The target was adenosylmethionine decarboxylase from Pseudomonadota, an enzyme of polyamine biosynthesis. Its site was a surface formed mainly by β-strands, where aliphatic side chains lay among histidines and other polar or aromatic residues.

Target sequence, possibly a single domain of the protein: MHGVHLTADLSGCRDPANLLRDGAALAALCEQSARDAGLRVVARQFHAFAPDGDGGHTGVLLLAESHLAVHTWPELRAVTLDVFVCNRASDNTAKAQALLDALVARFEAARVARQRLQRALVP

The starting design was a 65-residue minibinder with two helices, the first of which lay against the strands.

Starting sequence: NNSHLSGAERAEAEERERLNEELLQIIFQEEKIELDHMRHGVSEAGEARYASLREQYVAVAAKLQ

Here is the predicted structure of the unmutated complex.
């Protein structure tokens, strides 16, 4: 089984929709963006990371044969986005990239650092 | 829609759902460790737990095919 890991590290986020602090809005956006990209949402968990942030969040969205992870740091105006894709014979990489692109756009970041990593997945 | 599944097919669908929930919990725990490492630096205990979670992930994912 082949895996691709797509990442985007965002900094200087203008965040007009307040997604860094509003966990419900963040979760709703992630789910809608996944559906719009043609990915089926299987499960989710979002959690406010309270110890030293003003409402930063960690969220995971489990998708059919993939997942999205998101971390927000309102105090740093930063976001990390990770999409892990298991490709068997499919175009899930294109859908995962579309999901990532849609999310990145919503934060209006000053800088976006992206990576695409191939992973060996053990069955 | 599970209403048209045989008994064996329903059991398989229920098991798949259980495995997906397990994957979600494993992934979420991994993400919390990664967050902690980003904030506070990498720790030996965190690395060990992450490695264990990766092994658990692989085992559960294999049952899903």
């Amino acid at each position: 089984m082949h895996g691709v890991h797509l990442t985007a590290d965002l900094s200087g986020c203008r965040d007009p929709a307040n997604l860094l602090r509003d966990g419900a809005a963040l979760a709703a956006l992630c789910e809608q963006s996944a559906r719009d990209a043609g990915l089926r949402v299987v499960a989710r968990q979002f959690h406010a990371f309270a110890p030293d942030g003003d409402g930063g969040h960690t969220g995971v969205l489990l998708l059919a044969e993939s997942h999205l992870a998101v971390h927000t740091w309102p105090e740093l105006r930063a976001v990390t986005l990770d999409v892990f894709v298991c490709n068997r014979a499919s175009d899930n990489t294109a859908k995962a990239q579309a999901l990532l692109d849609a999310l990145v756009a919503r934060f209006e970041a000053a800088r976006v650092a992206r990576q695409r990593l191939q992973r060996a997945l053990v069955p | 829609n599970n209403s048209h599944l045989s008994g064996a097919e329903r059991a398989e669908a229920e098991e798949r759902e259980r495995l997906n929930e397990e994957l979600l919990q494993i992934i979420f725990q991994e993400e919390k460790i990664e967050l902690d490492h980003m904030r506070h630096g990498v720790s030996e205990a965190g690395e060990a737990r992450y490695a264990s979670l990766r092994e658990q992930y692989v085992a559960v994912a294999a049952k899903l095919q």

All structures and effects on binding described here came from computational predictions of the complex, and none was measured. Each variant was made from the working design, meaning the best design up to that point, and was compared with it. All mutations were in the binder.

## Variant 1: E31W

E31, in the first helix, lay against target V60 and A69 and formed a hydrogen bond with target H71. Replacing it with tryptophan reduced predicted binding, and the mutation was dropped. The variant could not be placed reliably on the target, so its contacts were unknown. The indole ring may have been too large for the space.

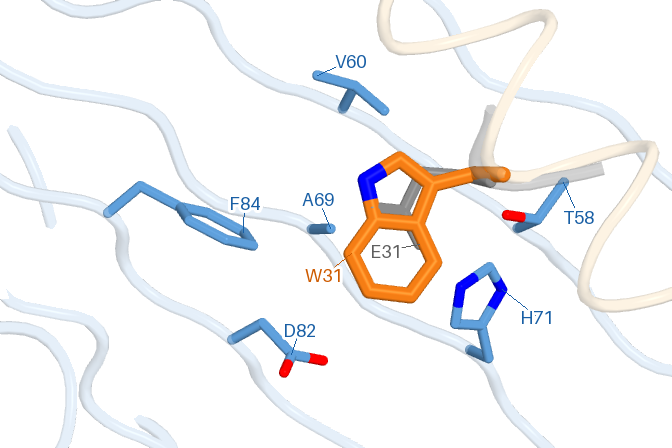
E31W is shown with the old side chain in gray, the new one in orange and target residues, including V60, A69 and H71, in blue. The close-ups each come from a single predicted structure, whose polar contacts are dashed; the text counts only contacts that most of the models share.

## Variant 2: F28N

Asparagine replaced F28, whose ring rested on target Q45, H47, T58 and V60. The modelled interaction became weaker, and phenylalanine was retained. No dependable binding geometry emerged, but a small polar amide would probably cover this patch less well than an aromatic ring.

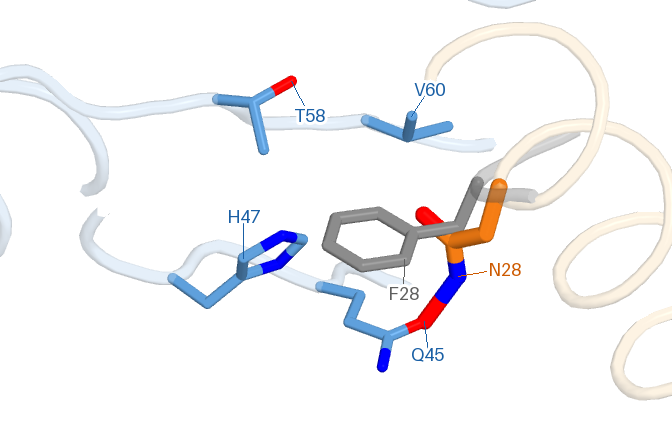
F28N is shown with target Q45, H47, T58 and V60.

## Variant 3: L24Y and L64V

L24, in the first helix, contacted target A43, R44, Q45 and V60, whereas L64, in the second, had no consistent target partner. With tyrosine and valine in their respective places, predicted affinity decreased, and neither was kept. The binder's placement was uncertain. Crowding by the tyrosine was a plausible cause, although the two mutations were not separated.

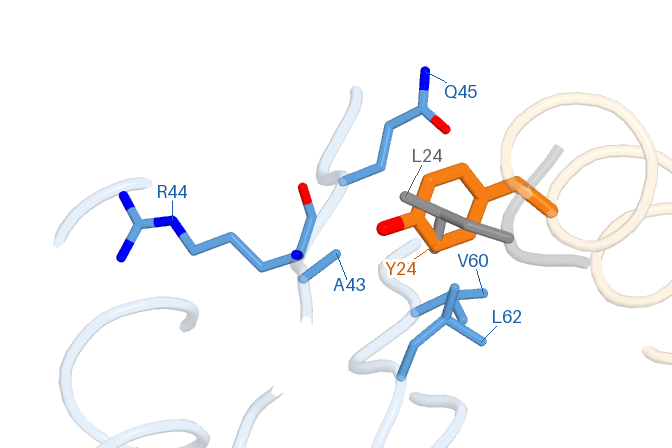
L24Y appears beside target A43, R44, Q45, V60 and L62.

## Variant 4: R39L

R39, in the first helix, only grazed target F49, W73 and E75. Its mutation to leucine left predicted binding essentially unchanged and was not adopted. The leucine made marginal contact with target W73, suggesting that neither side chain contributed much in this design.

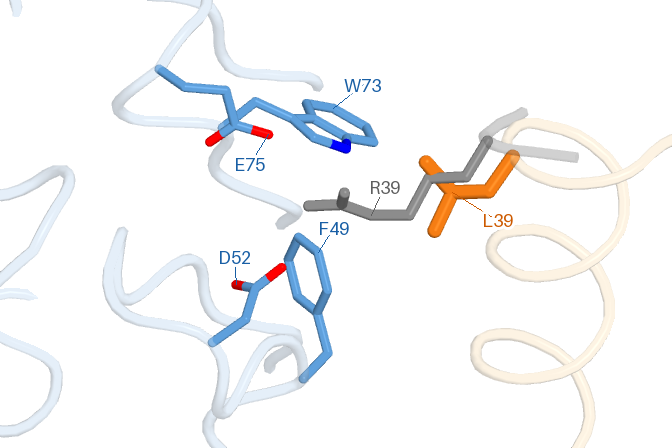
R39L is drawn with target F49, D52, W73 and E75.

## Variant 5: I27T and F28N

Threonine replaced I27, which sat against target V60 and H67, while asparagine again replaced the F28 ring beside target Q45, H47, T58 and V60. The result was a predicted loss, so the starting design stayed in place. The complex was too uncertain to interpret. Since F28N had been unfavorable alone, the effect of I27T remained unresolved.

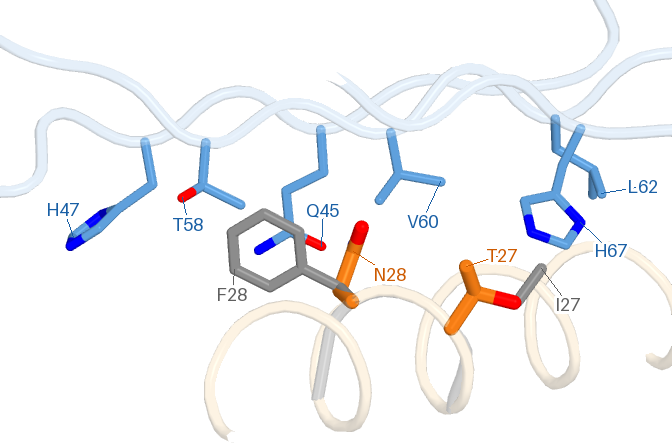
I27T and F28N are overlaid on the earlier design's pose, near target Q45, H47, V60 and H67.

## Variant 6: L35A

L35, a first-helix residue touching target F49 and W73, was shortened to alanine. Predicted affinity increased, and this variant became the working design. A35 still met target F49 but no longer W73. Elsewhere, binder R39 gained a hydrogen bond to the backbone of target G55, and binder F28 lost contact with target T58. The smaller side chain may have let the helix settle toward the target loop carrying G55.

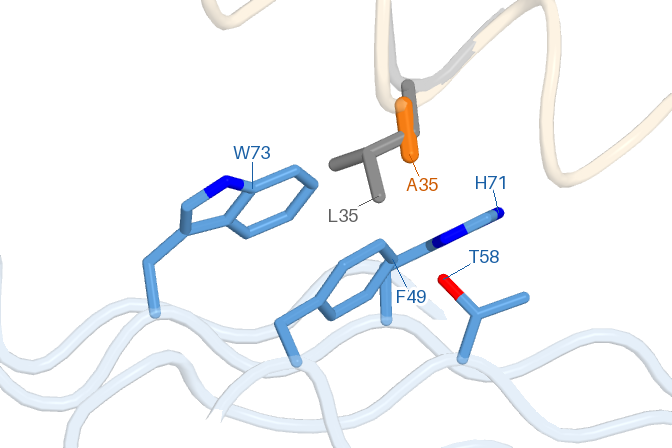
L35A is shown among target F49, T58, H71 and W73.

## Variant 7: E31D

In the new working design, E31 contacted target V60, A69 and H71 and was hydrogen-bonded to that histidine. Aspartate, with the same charge but one less methylene, caused a large predicted loss and was rejected. D31 still touched target V60 and H71 but lacked the hydrogen bond and the A69 contact. A carboxylate held against the surface without its partner probably paid an uncompensated cost for shedding water.

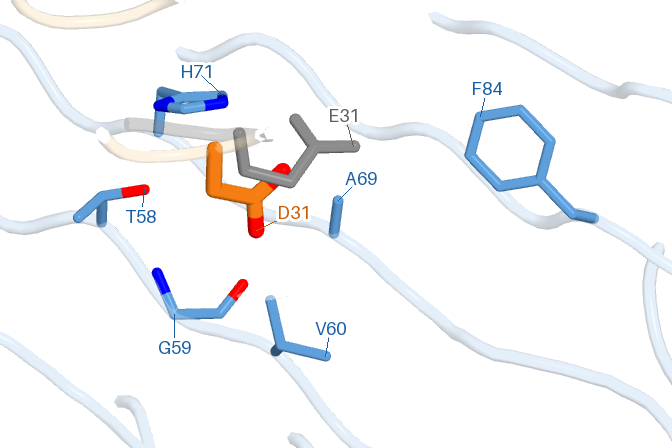
E31D is viewed against target T58, V60, A69 and H71.

## Variant 8: E21Q and Y57Q

Glutamine replaced both E21, which had no stable target contact from the first helix, and Y57, which brushed target H67 from the second. Predicted binding improved, and both mutations were carried forward. Q21 lightly touched target A43, Q57 remained marginal to target H67, and binder F28 regained its contact with target T58. These small changes did not clearly explain the gain or show which mutation produced it.

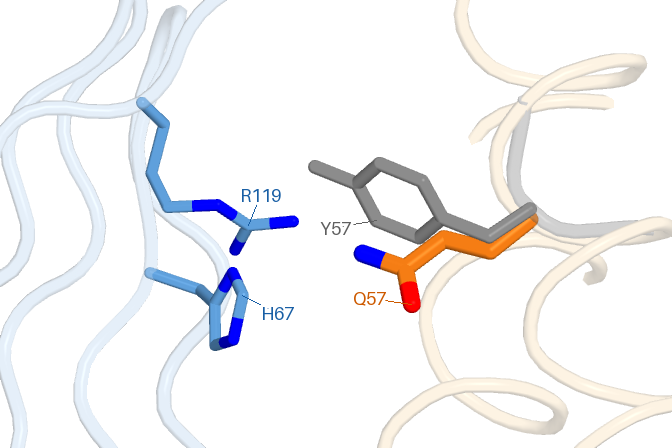
Y57Q appears with target H67 and R119.

## Variant 9: F28A and E31L

Alanine replaced F28, then spanning target Q45, F46, H47, T58 and V60, and leucine replaced E31, which touched target V60 and A69 and hydrogen-bonded to H71. The modelled interaction became much weaker, and the pair was discarded. A28 reached only target Q45, while L31 lay on target T58, V60, A69 and H71. Binder E34 took over hydrogen bonding to H71, and binder R39 exchanged its bond to target G55 for a salt bridge with target E75. These contacts may have failed to offset the missing ring, although neither mutation was tested alone.

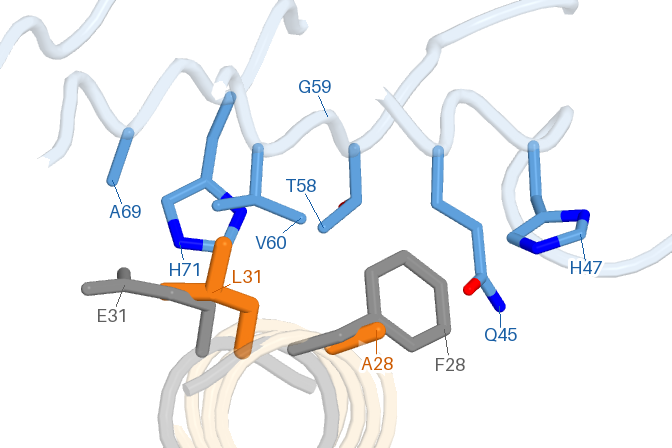
F28A and E31L are drawn with target Q45, H47, T58, V60, A69 and H71.

## Variant 10: I27Y

Tyrosine was substituted for I27, the neighbor of target V60 and H67. Predicted affinity fell, so isoleucine stayed. Y27 contacted target L62 and H67 but not V60, and binder L23 lost its own contact with L62. The ring apparently fitted poorly where a compact aliphatic group had been.

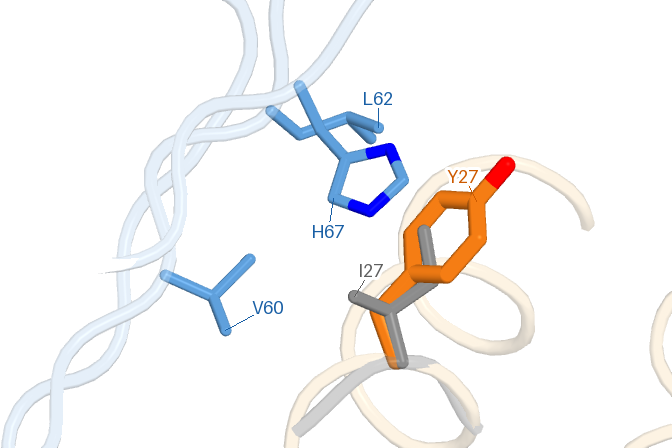
I27Y is shown beside target V60, L62 and H67.

## Variant 11: K32M

K32, in the first helix, leaned on target H47. Changing it to methionine gave a predicted gain, and the mutation entered the working design. M32 kept that contact and extended to target F49 and T58. A flexible, uncharged side chain probably suited this partly aromatic patch better than one ending in an ammonium group.

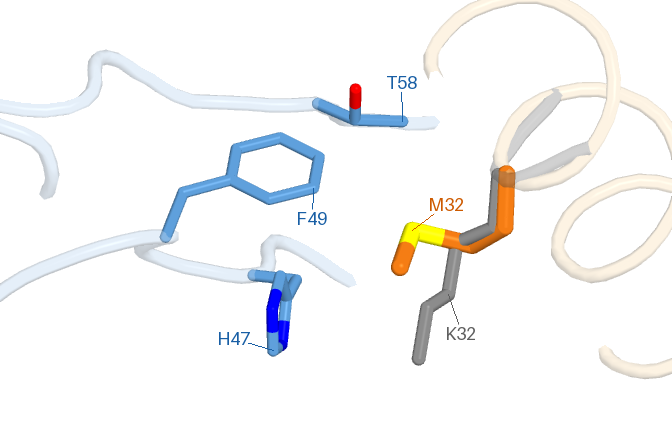
K32M appears with target H47, F49 and T58.

## Variant 12: I27L

I27, still against target V60 and H67, was exchanged for its isomer leucine. Predicted binding was about the same, and the working design was left as it was. L27 met the same target residues, suggesting that size and hydrophobicity mattered more here than the position of the branch.

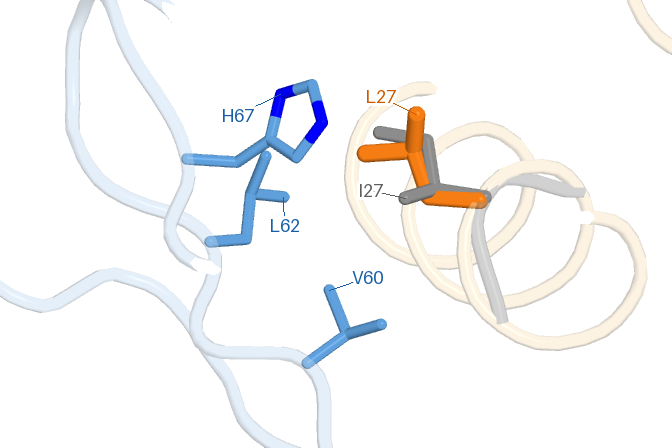
I27L is drawn next to target V60, L62 and H67.

## Variant 13: M32E

Glutamate replaced M32, which covered target H47, F49 and T58. This weakened the modelled interaction, and methionine was retained. E32 only skimmed target T58, and the hydrogen bond from binder R39 to target G55 disappeared. The carboxylate likely favored solvent over the patch, consistent with charged lysine also ranking below methionine.

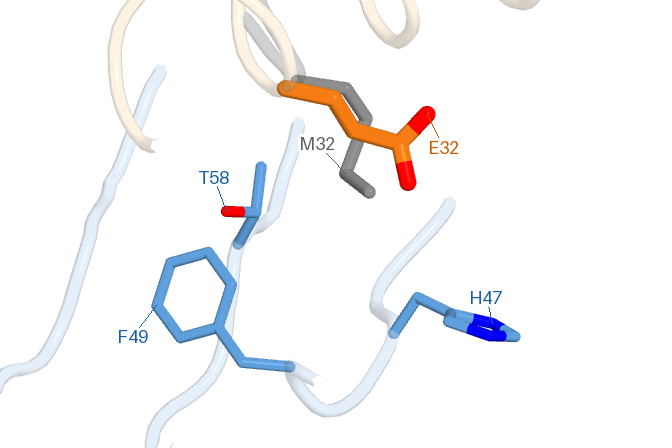
M32E is viewed with target H47, F49 and T58.

## Variant 14: F28Q

F28, now resting on target Q45, H47 and V60, was mutated to glutamine. Predicted affinity decreased sharply, and the mutation was set aside. Q28 kept target Q45 and V60 as partners and formed a hydrogen bond to the backbone of target T58, but lost H47. The new polar bond appeared to be a poor substitute for the ring's broad nonpolar surface.

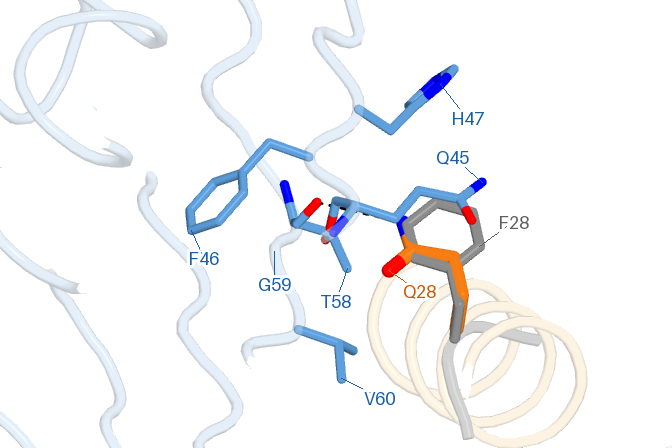
F28Q is shown among target Q45, H47, T58 and V60.

## Variant 15: L24F and Q65L

Phenylalanine replaced L24, nestled among target A43, R44, Q45, V60 and L62, and leucine replaced the C-terminal Q65, which grazed target M1 and R88. Predicted binding was greatly reduced, and neither mutation was kept. F24 retained all of those neighbors, and L65 brushed only R88. However, binder N20 lost contact with target V42 and L62, and binder L23 with L62. The larger ring may have lifted this stretch of helix, though an effect of Q65L could not be excluded.

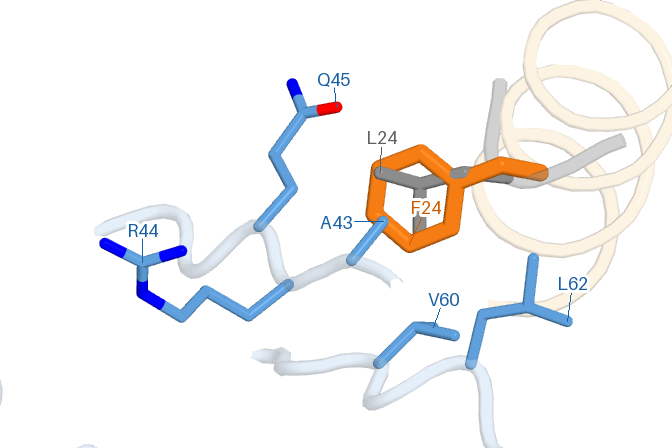
L24F is drawn with target A43, R44, Q45, V60 and L62.

## Variant 16: E31A

E31, touching target V60, A69 and H71 and hydrogen-bonded to the last, was truncated to alanine. Predicted affinity hardly changed, and the working design kept glutamate. A31 made only faint contact with target T58, V60 and H71, and binder L24 lost target V60, but binder E34 formed a hydrogen bond to H71. That bond may have compensated, and alanine, unlike aspartate, left no unsatisfied charge at the surface.

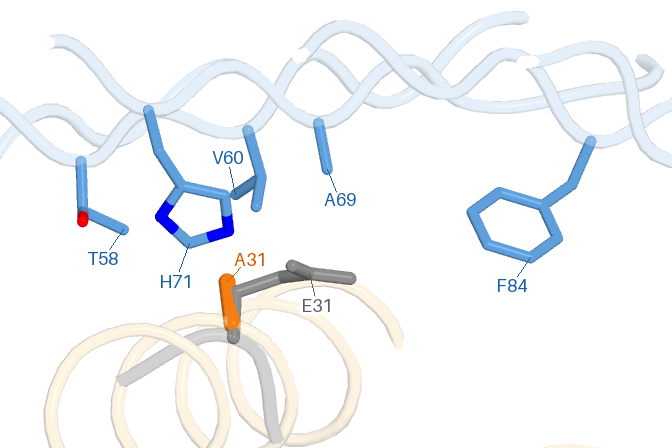
E31A appears beside target T58, V60, A69 and H71.

## Variant 17: S6T

S6, in a loop near the binder's N terminus, had no persistent contact with the target. Threonine there made no appreciable difference to predicted binding and was not carried forward. T6 likewise found no steady partner, as expected for a position outside the interface.

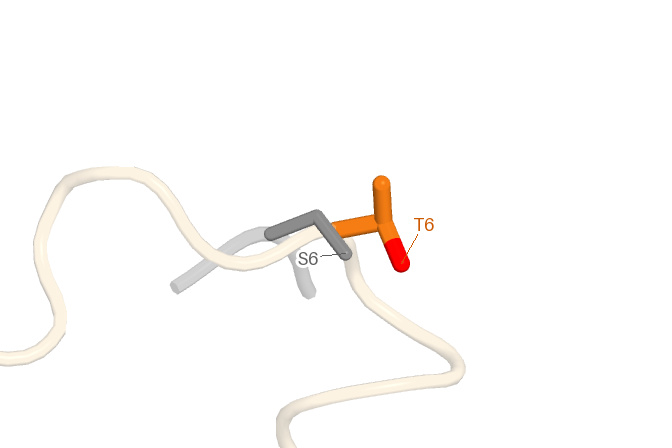
S6T is shown with no target residue close enough to be drawn.

## Variant 18: I27N and Q65E

Asparagine replaced I27 against target V60 and H67, and glutamate replaced Q65 at the fringe of target M1 and R88. A large predicted loss followed, and both were discarded. N27 kept H67 but lost V60, E65 grazed only M1, and binder R39 gained a hydrogen bond to the backbone of target T72. Loss of nonpolar contact at position 27 seemed the likelier cause, although it was not isolated.

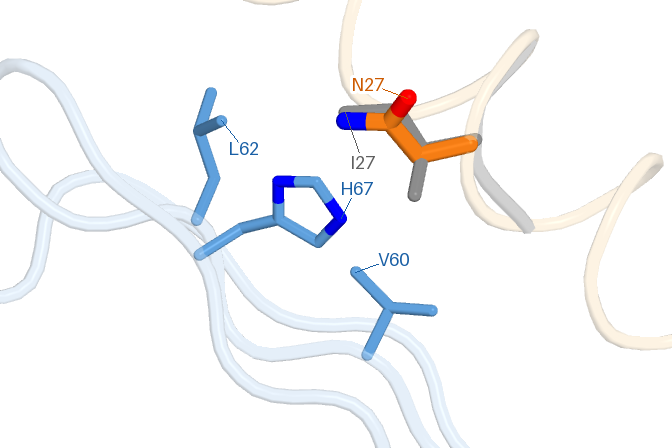
I27N is viewed against target V60, L62 and H67.

## Final design and interface preferences

Variant 11 was the best design overall. It carried E21Q, K32M, L35A and Y57Q, its interface was modelled with confidence, and its predicted binding was much stronger than that of the starting design.

Final sequence: NNSHLSGAERAEAEERERLNQELLQIIFQEEMIEADHMRHGVSEAGEARYASLREQQVAVAAKLQ

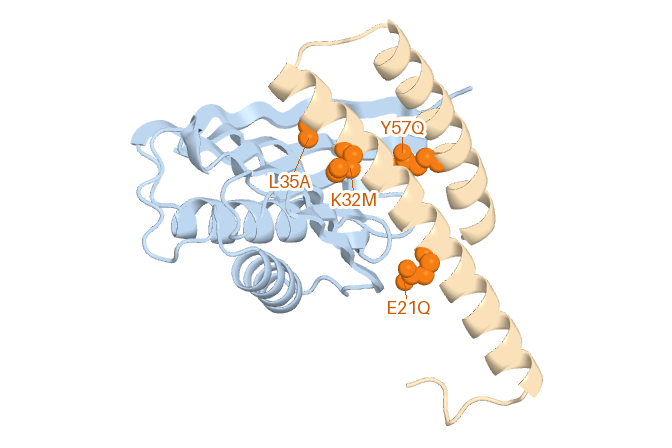
The whole final complex is shown with the target in pale blue, the binder in pale orange and the side chains that differ from the start as orange spheres.

The predictions favored a first helix presenting closely fitted nonpolar side chains to the target's strands, chiefly from binder positions 24, 27, 28 and 32. Position 28 did best with phenylalanine over target Q45, H47 and V60. Position 27 accepted isoleucine or leucine beside target V60 and H67, and position 32 preferred methionine against target H47, F49 and T58. Leucine ranked best at position 24, although its aromatic replacements were tested only alongside other mutations. At position 35, alanine was favored over leucine despite touching less of the target. Glutamines at 21 and 57 were favored as a pair.

Around this core, binder N20 and L23 met target L62, and binder M38 and R39 met target W73. Hydrogen bonds linked binder Q25, E31 and R39 to target Q45, H71 and the G55 backbone, respectively. Position 31 accommodated either glutamate or alanine, with binder E34 bonding to the histidine in the latter case.

The predictions argued against polar amides at binder position 28, tyrosine at 27, charged side chains at 32, and aspartate or tryptophan at 31. Less directly, they also disfavored aromatic rings at 24 and small polar side chains at 27.